# Editing a nanobody against a cellobiose-specific PTS IIA component

The target is the cellobiose-specific IIA component of the PTS system from Selenomonas.

Target sequence: MRMEASRELLLQKMLKAANDARLSYLKAIHAARNRDFDKAKNLLETGDGHADIGHEIHTSLMQEILSLSGKELLLLIHAEDQLTGAEGNKALAVESIHIYQAMQYAQSNVGSHAV

Starting nanobody, numbered sequentially along the chain: QVQLQESGGGLVQAGGSLRLSCAASGGTVSDFTMAWFRQAPGKAREFAAGILKNDGSTDYEDSVKGRFTISRDNAKNTMYLQMNSLKPEDTAVYYCAATLLNLRRGSWREELFVYWGKGTQVTVSS

In silico complex, binder last:
């Protein structure tokens, strides 16, 4: 009824939060590729803000898990999979940024060491 | 189909008071965490005041603490915002919003709210 419609809207927001987090983490990698490491750091933080929204919705719905319909539970599981995917994308983004930082350092030192 | 309707906005002189109302239909206000957000011209919408569904605990943005009071009347199915000592910087469109979430302290982010009113204009003249 009214509670079920509100849960569906929250599940849609949870999915959106996961997708927005993943997009921000991808943009962070692109910023680091372009040597804009301050922008990359800010985009990681933006992605974390989106992920936090998704996790807050998840935690609240888990408190009511026995009251969820089968359809709501399947949507929750799908949204949880997307949030888990966003966590993986963050881990990849962090390591990719470290790689680009290392590449920039190496490039900066080529003239000093290649003689 | 929860619907929220704001009323009580208008023009008021600095130092004055207004009481905003948010009438709910299609749901019971005590089942929701509810909040007032405001959007000043050319600015992002920001949290102003909130009231938790379970224990009725309230929270306020720093710039309105001590001047604004959020409350809930379950018999009238209505949330209120009493605004005292109004300042020109309080000029904004005020929105009521609702969510089923039990929000953590300090997590009054608009993305967590699923039902929104259309807004009511508050203008504070100097």

Every structure and binding outcome described here comes from computation rather than measurement.

## 1. Thr99 to Leu, Glu111 to Phe

These two edits in the nanobody's CDR3 loop come out behind in the prediction. Thr99 only grazes target Leu10, while Glu111 packs on target Ile53 and hydrogen-bonds through its backbone to target Lys13. The variant has no reliable binding pose, and either bulkier side chain could be responsible. The starting sequence remains the working design.

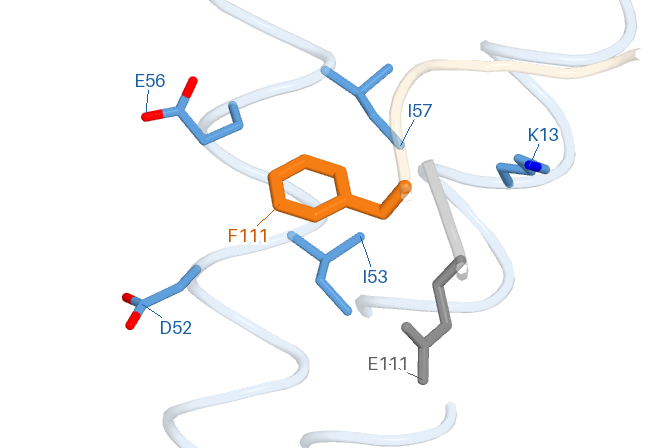
Glu111 to Phe near target Lys13 and Ile53, with the old side chain gray, the new one orange and target residues blue. In every panel, a dashed line is a polar contact in that particular model; the discussion ignores those that don't recur across predictions.

## 2. Leu103 to Val, Ser107 to Met

Predicted affinity is about the same, so neither CDR3 edit is kept. Position 103 just brushes target Glu56 as either residue. Met107 replaces serine's hydrogen bond to Glu56 with packing, and the nanobody's Arg104 gains packing there too, perhaps making an even trade.

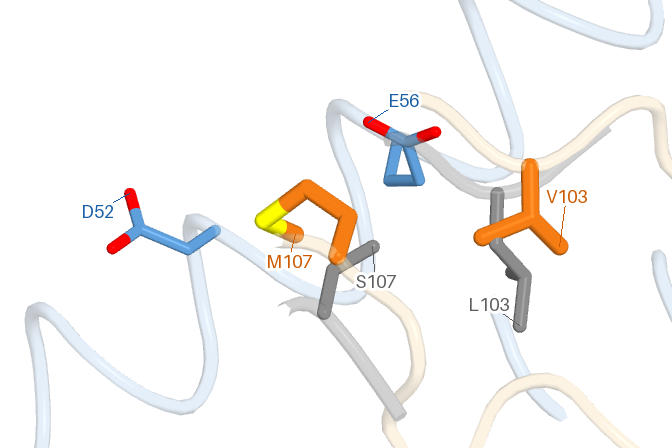
Ser107 to Met and Leu103 to Val beside target Asp52 and Glu56.

## 3. Leu101 to Phe

This edit is predicted to impair binding and is dropped. Leu101 in CDR3 rests against Leu10, Ile57 and Ser60, bridging two helical stretches of the target. With phenylalanine the placement becomes uncertain, suggesting that this largely hydrophobic site has little room for a rigid ring.

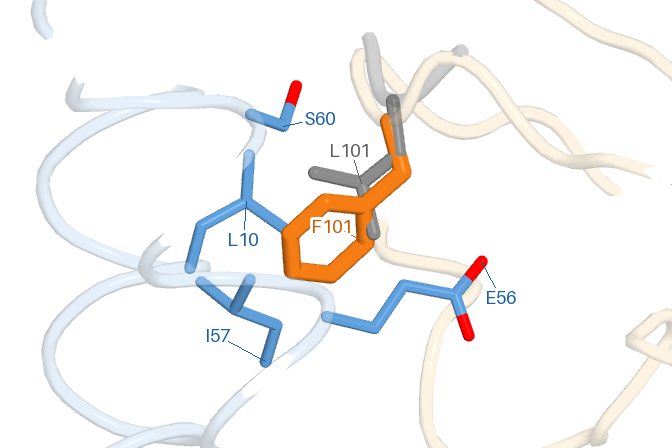
Leu101 to Phe, laid onto the earlier design's pose, with target Leu10, Ile57 and Ser60.

## 4. Gly26 to Asn, Phe113 to Leu

The predicted effect is negative, and the working design stands. Gly26 in CDR1 lies at the fringe of target Arg2, and Phe113 in CDR3 at the fringe of target Lys13. Such light contacts don't explain why the variant lacks a dependable pose. Either residue may help shape its own loop.

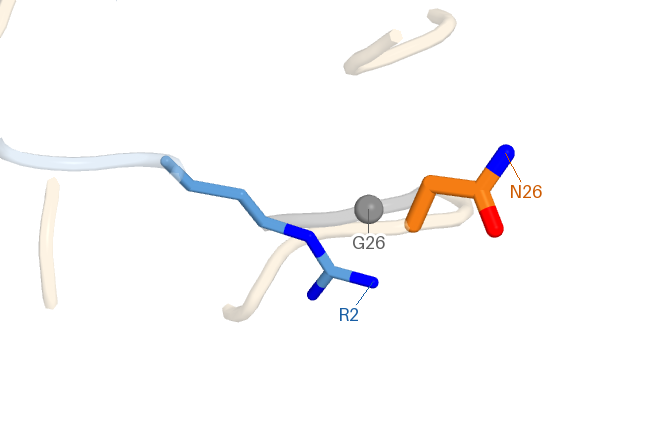
Gly26 to Asn next to target Arg2.

## 5. Leu100 to Ile, Ser107 to Met

The pair comes out ahead in the prediction, and both edits enter the working design. Leu100 in CDR3 packs on target Met3 and Ser6, and isoleucine extends that to Arg7 and Leu10. Branching closer to the backbone may seat it better along this helix. Met107 again trades a hydrogen bond for packing on target Glu56, joined by the nanobody's Arg104. This variant alone cannot divide the credit.

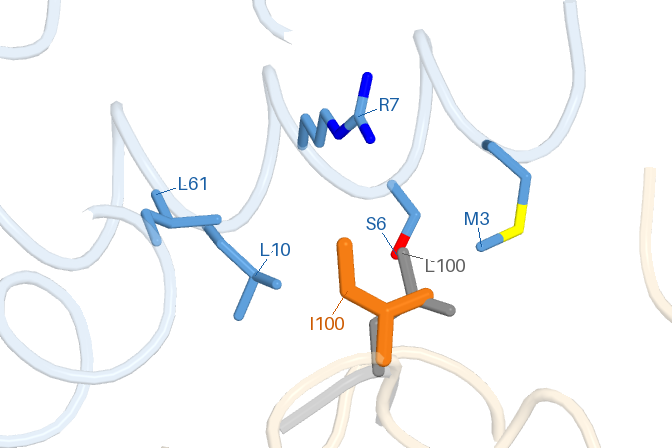
Leu100 to Ile among target Met3, Ser6, Arg7 and Leu10.

## 6. Ile100 to Leu, Leu103 to Phe

Predicted affinity is much lower, and both edits are discarded. In the working design, Ile100 lies along the target's first helix and Leu103 now packs on target Glu56. The variant finds no convincing pose. Leucine at 100 supported one in the starting design, so suspicion falls on the ring at 103 or on the combination.

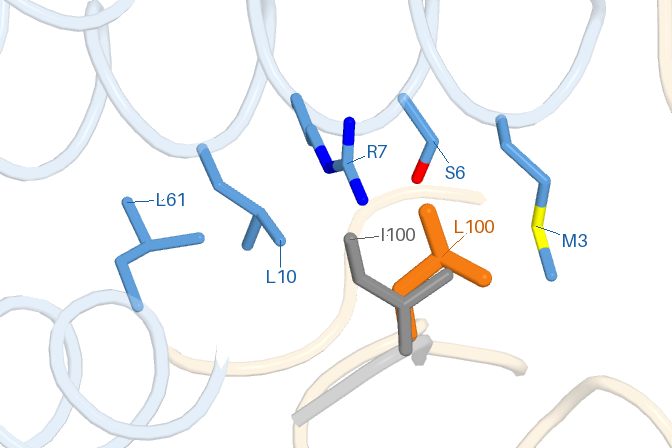
Ile100 to Leu facing target Met3, Ser6, Arg7 and Leu10.

## 7. Phe32 to Tyr

The prediction is essentially unchanged, and Phe32 stays. This CDR1 residue has no consistent target contact here, and tyrosine only skims target Met3. The added hydroxyl appears to find nothing useful to do.

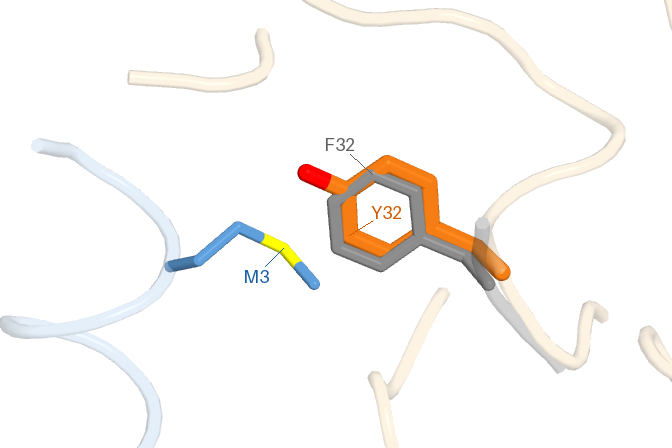
Phe32 to Tyr near target Met3.

## 8. Leu101 to Ile, Leu112 to Phe

This variant falls far behind in the prediction and is set aside. Leu101 contacts target Leu10, Ile57, Ser60 and Leu61, while Leu112, also in CDR3, covers target Ile53, Glu56 and Ile57. The new pair cannot be placed with confidence. Both edits preserve hydrophobicity, which points to shape as the problem at one or both positions.

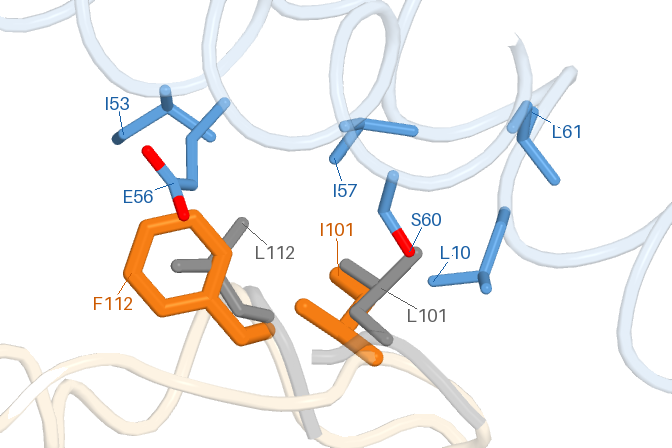
Leu101 to Ile and Leu112 to Phe around target Leu10, Ile53, Glu56 and Ile57.

## 9. Tyr115 to Phe

Removing this CDR3 hydroxyl is predicted to impair binding, so tyrosine is retained. Both rings pack on target Ser6, leaving the difference unexplained by those contacts. Tyr115 does hydrogen-bond to Ser6's backbone in the starting design, hinting that a polar tip is useful here.

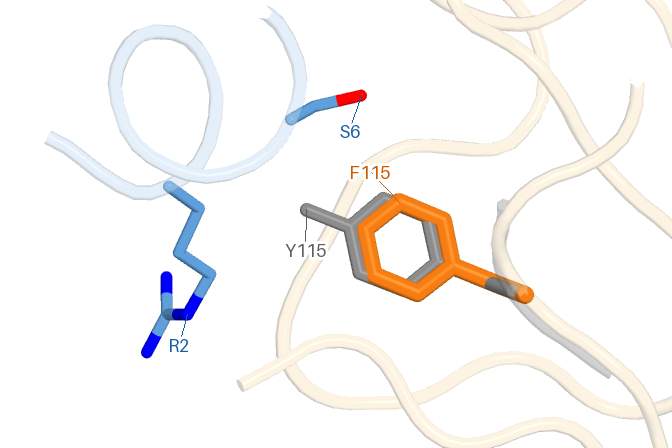
Tyr115 to Phe beside target Arg2 and Ser6.

## 10. Ile100 to Leu

On its own, this reversion has a negative predicted effect, and Ile100 stays. Leucine keeps target Met3 and Ser6 but loses Arg7 and Leu10, and the nanobody's Arg104 stops packing on target Glu56. Because Met107 is present in both designs, the comparison isolates a benefit from isoleucine. The milder setback also suggests that Phe103 added to the loss in variant 6.

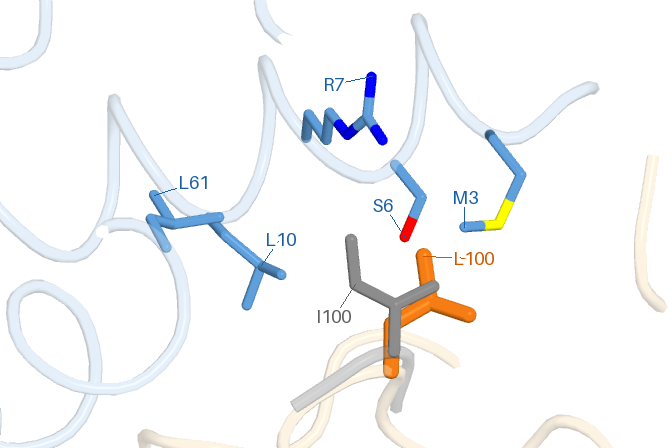
Ile100 to Leu against target Met3, Ser6, Arg7 and Leu10.

## 11. Glu111 to Val

Predicted affinity is higher, and Val111 joins the working design. Valine preserves the backbone hydrogen bond to target Lys13 and the packing on target Ile53. Elsewhere in the nanobody, Tyr115 gains contact with target Met1 and Leu112 loses Ile53. A compact nonpolar group plausibly suits Ile53 better than a carboxylate does, especially with target Asp52 and Glu56 nearby.

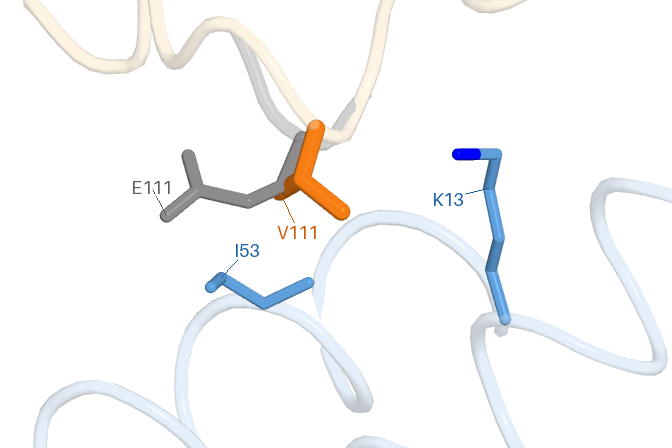
Glu111 to Val with target Lys13 and Ile53.

## 12. Phe32 to Tyr, Arg109 to Lys

The pair comes out about level in the prediction and is not adopted. Phe32 now packs on target Met3, a contact that tyrosine does not hold. In CDR3, lysine packs on target Ile53 just as arginine does. The nanobody's Tyr115 loses its packing on target Met1 and its hydrogen bond to target Arg2's backbone, with little apparent net cost.

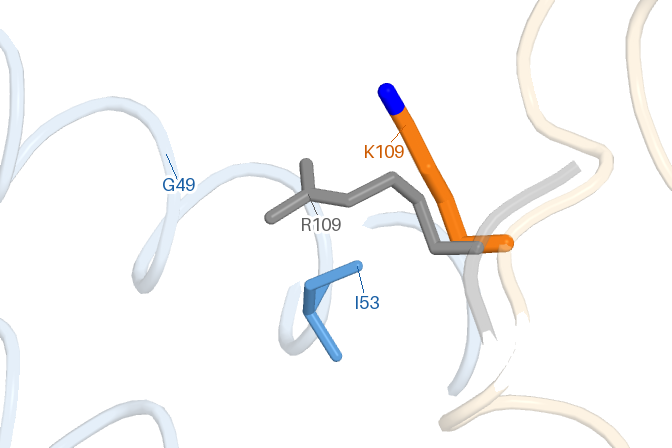
Arg109 to Lys near target Gly49 and Ile53.

## 13. Ile100 to Met

The predicted effect is strongly negative, and the edit is rejected. Ile100 sits against target Met3, Arg7 and Leu10, whereas methionine leaves the complex without a trustworthy arrangement. Its longer, more flexible chain probably cannot reproduce isoleucine's compact fit.

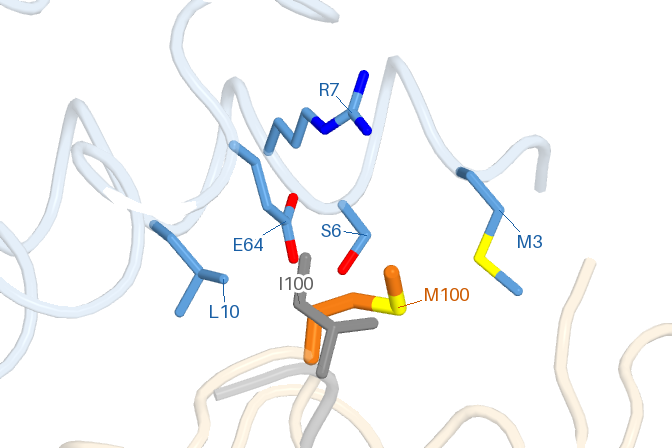
Ile100 to Met among target Met3, Arg7, Leu10 and Glu64.

## 14. Thr99 to Leu, Leu103 to Phe

Together these edits are predicted to impair binding severely, so neither is kept. Thr99's light touch on target Leu10 and Leu103's packing on target Glu56 give way to an unresolved pose. Each edit has appeared in another unfavorable pair. Crowding is plausible for both, but neither has been tested alone.

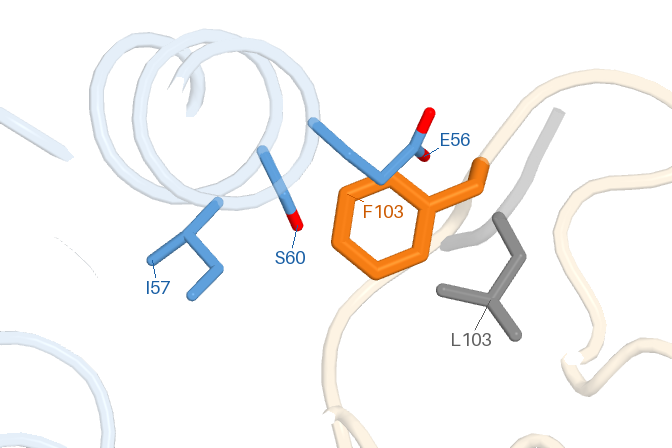
Leu103 to Phe, laid onto the earlier design's pose, by target Glu56, Ile57 and Ser60.

## 15. Val114 to Tyr, Tyr115 to Glu

Predicted affinity drops sharply, and the working design is unchanged. Tyr114 keeps valine's contacts with target Met1, Ser6, Leu9 and Leu10. Glu115, however, hardly reaches Met1, giving up tyrosine's packing on Met1 and Ser6 and its hydrogen bonds to the backbone of target Met1 and Arg2. The nanobody's Phe32 also loses target Met3. The contacts implicate position 115, though they do not clear Tyr114.

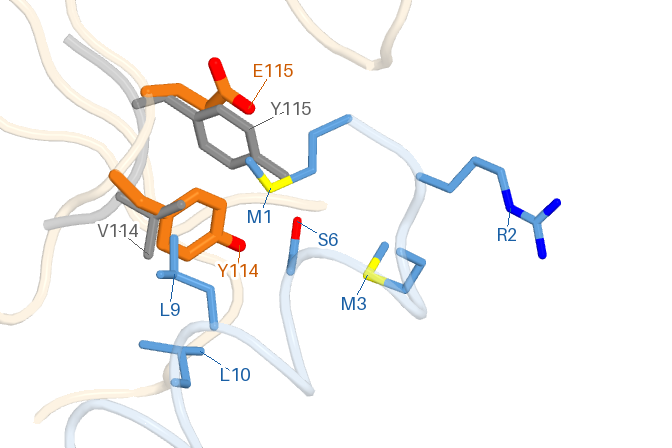
Val114 to Tyr and Tyr115 to Glu along target Met1, Arg2, Ser6, Leu9 and Leu10.

## 16. Ile100 to Thr, Arg109 to Tyr

The prediction puts this variant far behind, and it goes no further. Ile100 packs on target Met3, Arg7 and Leu10, and Arg109 on target Ile53, but their replacements yield no credible pose. Threonine branches like isoleucine yet is smaller and polar, while tyrosine swaps a flexible positive chain for a ring. Either could be costly.

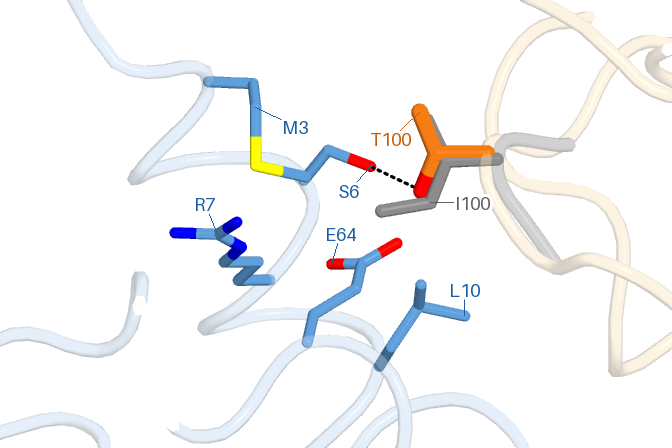
Ile100 to Thr facing target Met3, Arg7 and Leu10.

## 17. Arg104 to Phe, Leu112 to Phe

These CDR3 edits have a large negative predicted effect and are left out. Arg104 engages target Glu56 through a salt bridge, a backbone hydrogen bond and packing, while Leu112 rests on target Ile57. No well-defined pose remains. Phenylalanine cannot pair with Glu56's charge, and the ring at 112, shared with variant 8, may also fit poorly.

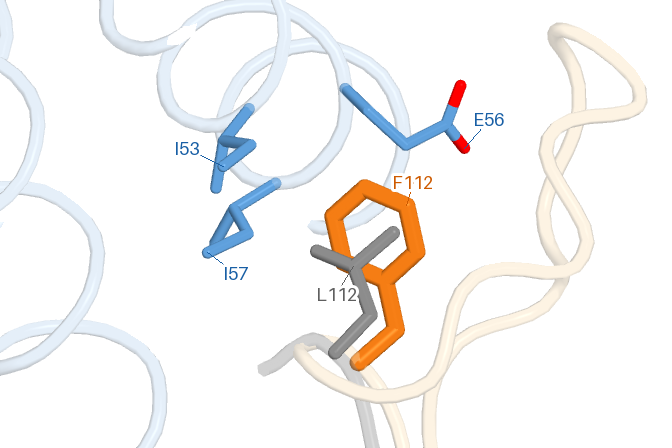
Leu112 to Phe beside target Ile53, Glu56 and Ile57.

## 18. Trp108 to Phe, Arg109 to Lys

This pair is predicted to improve binding, and both edits are carried forward. Neither ring at CDR3 position 108 makes lasting target contact, and Lys109 maintains the packing on target Ile53. The nanobody's Leu112 regains Ile53, so the loop may settle differently. Lys109 brought no net gain alongside Tyr32, which hints at a role for Phe108, but neither edit is isolated.

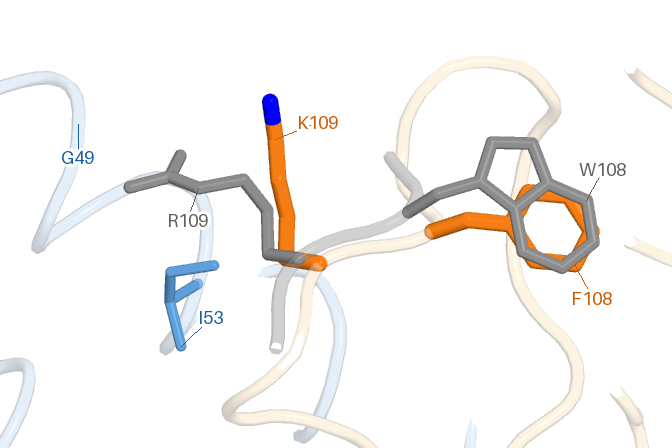
Trp108 to Phe and Arg109 to Lys near target Gly49 and Ile53.

## What this target wants from a binder

Variant 18 is the best design overall, with a confidently modelled interface and much higher predicted affinity than the start. It carries Leu100 to Ile, Ser107 to Met, Trp108 to Phe, Arg109 to Lys and Glu111 to Val.

Final sequence: QVQLQESGGGLVQAGGSLRLSCAASGGTVSDFTMAWFRQAPGKAREFAAGILKNDGSTDYEDSVKGRFTISRDNAKNTMYLQMNSLKPEDTAVYYCAATILNLRRGMFKEVLFVYWGKGTQVTVSS

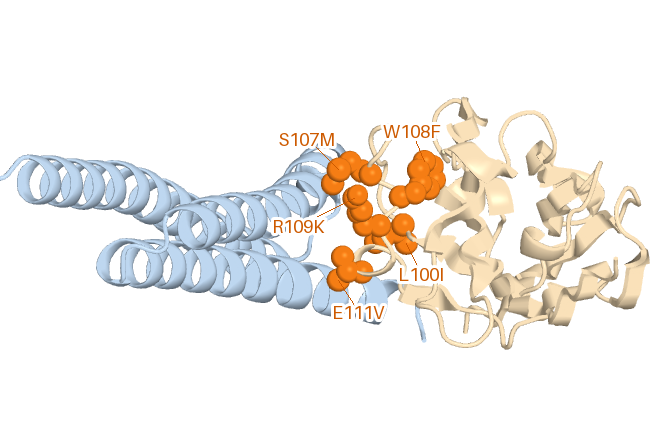
The final complex, with the target pale blue, the nanobody pale orange and side chains that differ from the start shown as orange spheres.

The predictions favor a CDR3 that lays closely fitting aliphatic side chains across the target's helices. Ile100 covers target Met3, Arg7 and Leu10, and outperforms leucine and methionine. Leu101 bridges target Leu10, Ile57, Ser60 and Leu61. Val111 and Leu112 meet target Ile53, as does the long chain of Lys109, while Val114 covers target Leu9 and Leu10.

Polar contacts complete the modelled interface. The positive Arg104 pairs with target Glu56, flanked by packing from Leu103 and Met107. The backbones of Asn102 and Val111 hydrogen-bond to target Ser60 and Lys13, respectively. At the target's N-terminus, Tyr115 supplies both a ring for packing and a hydrogen bond to the backbone.

The predictions argue against phenylalanine at 101, removing the hydroxyl at 115 and keeping glutamate at 111. They also disfavor rings at 103, 104, 111 and 112 and leucine at 99, although that evidence comes only from paired edits. Where the binder already packs closely, they favor matching the target's shape over adding bulk.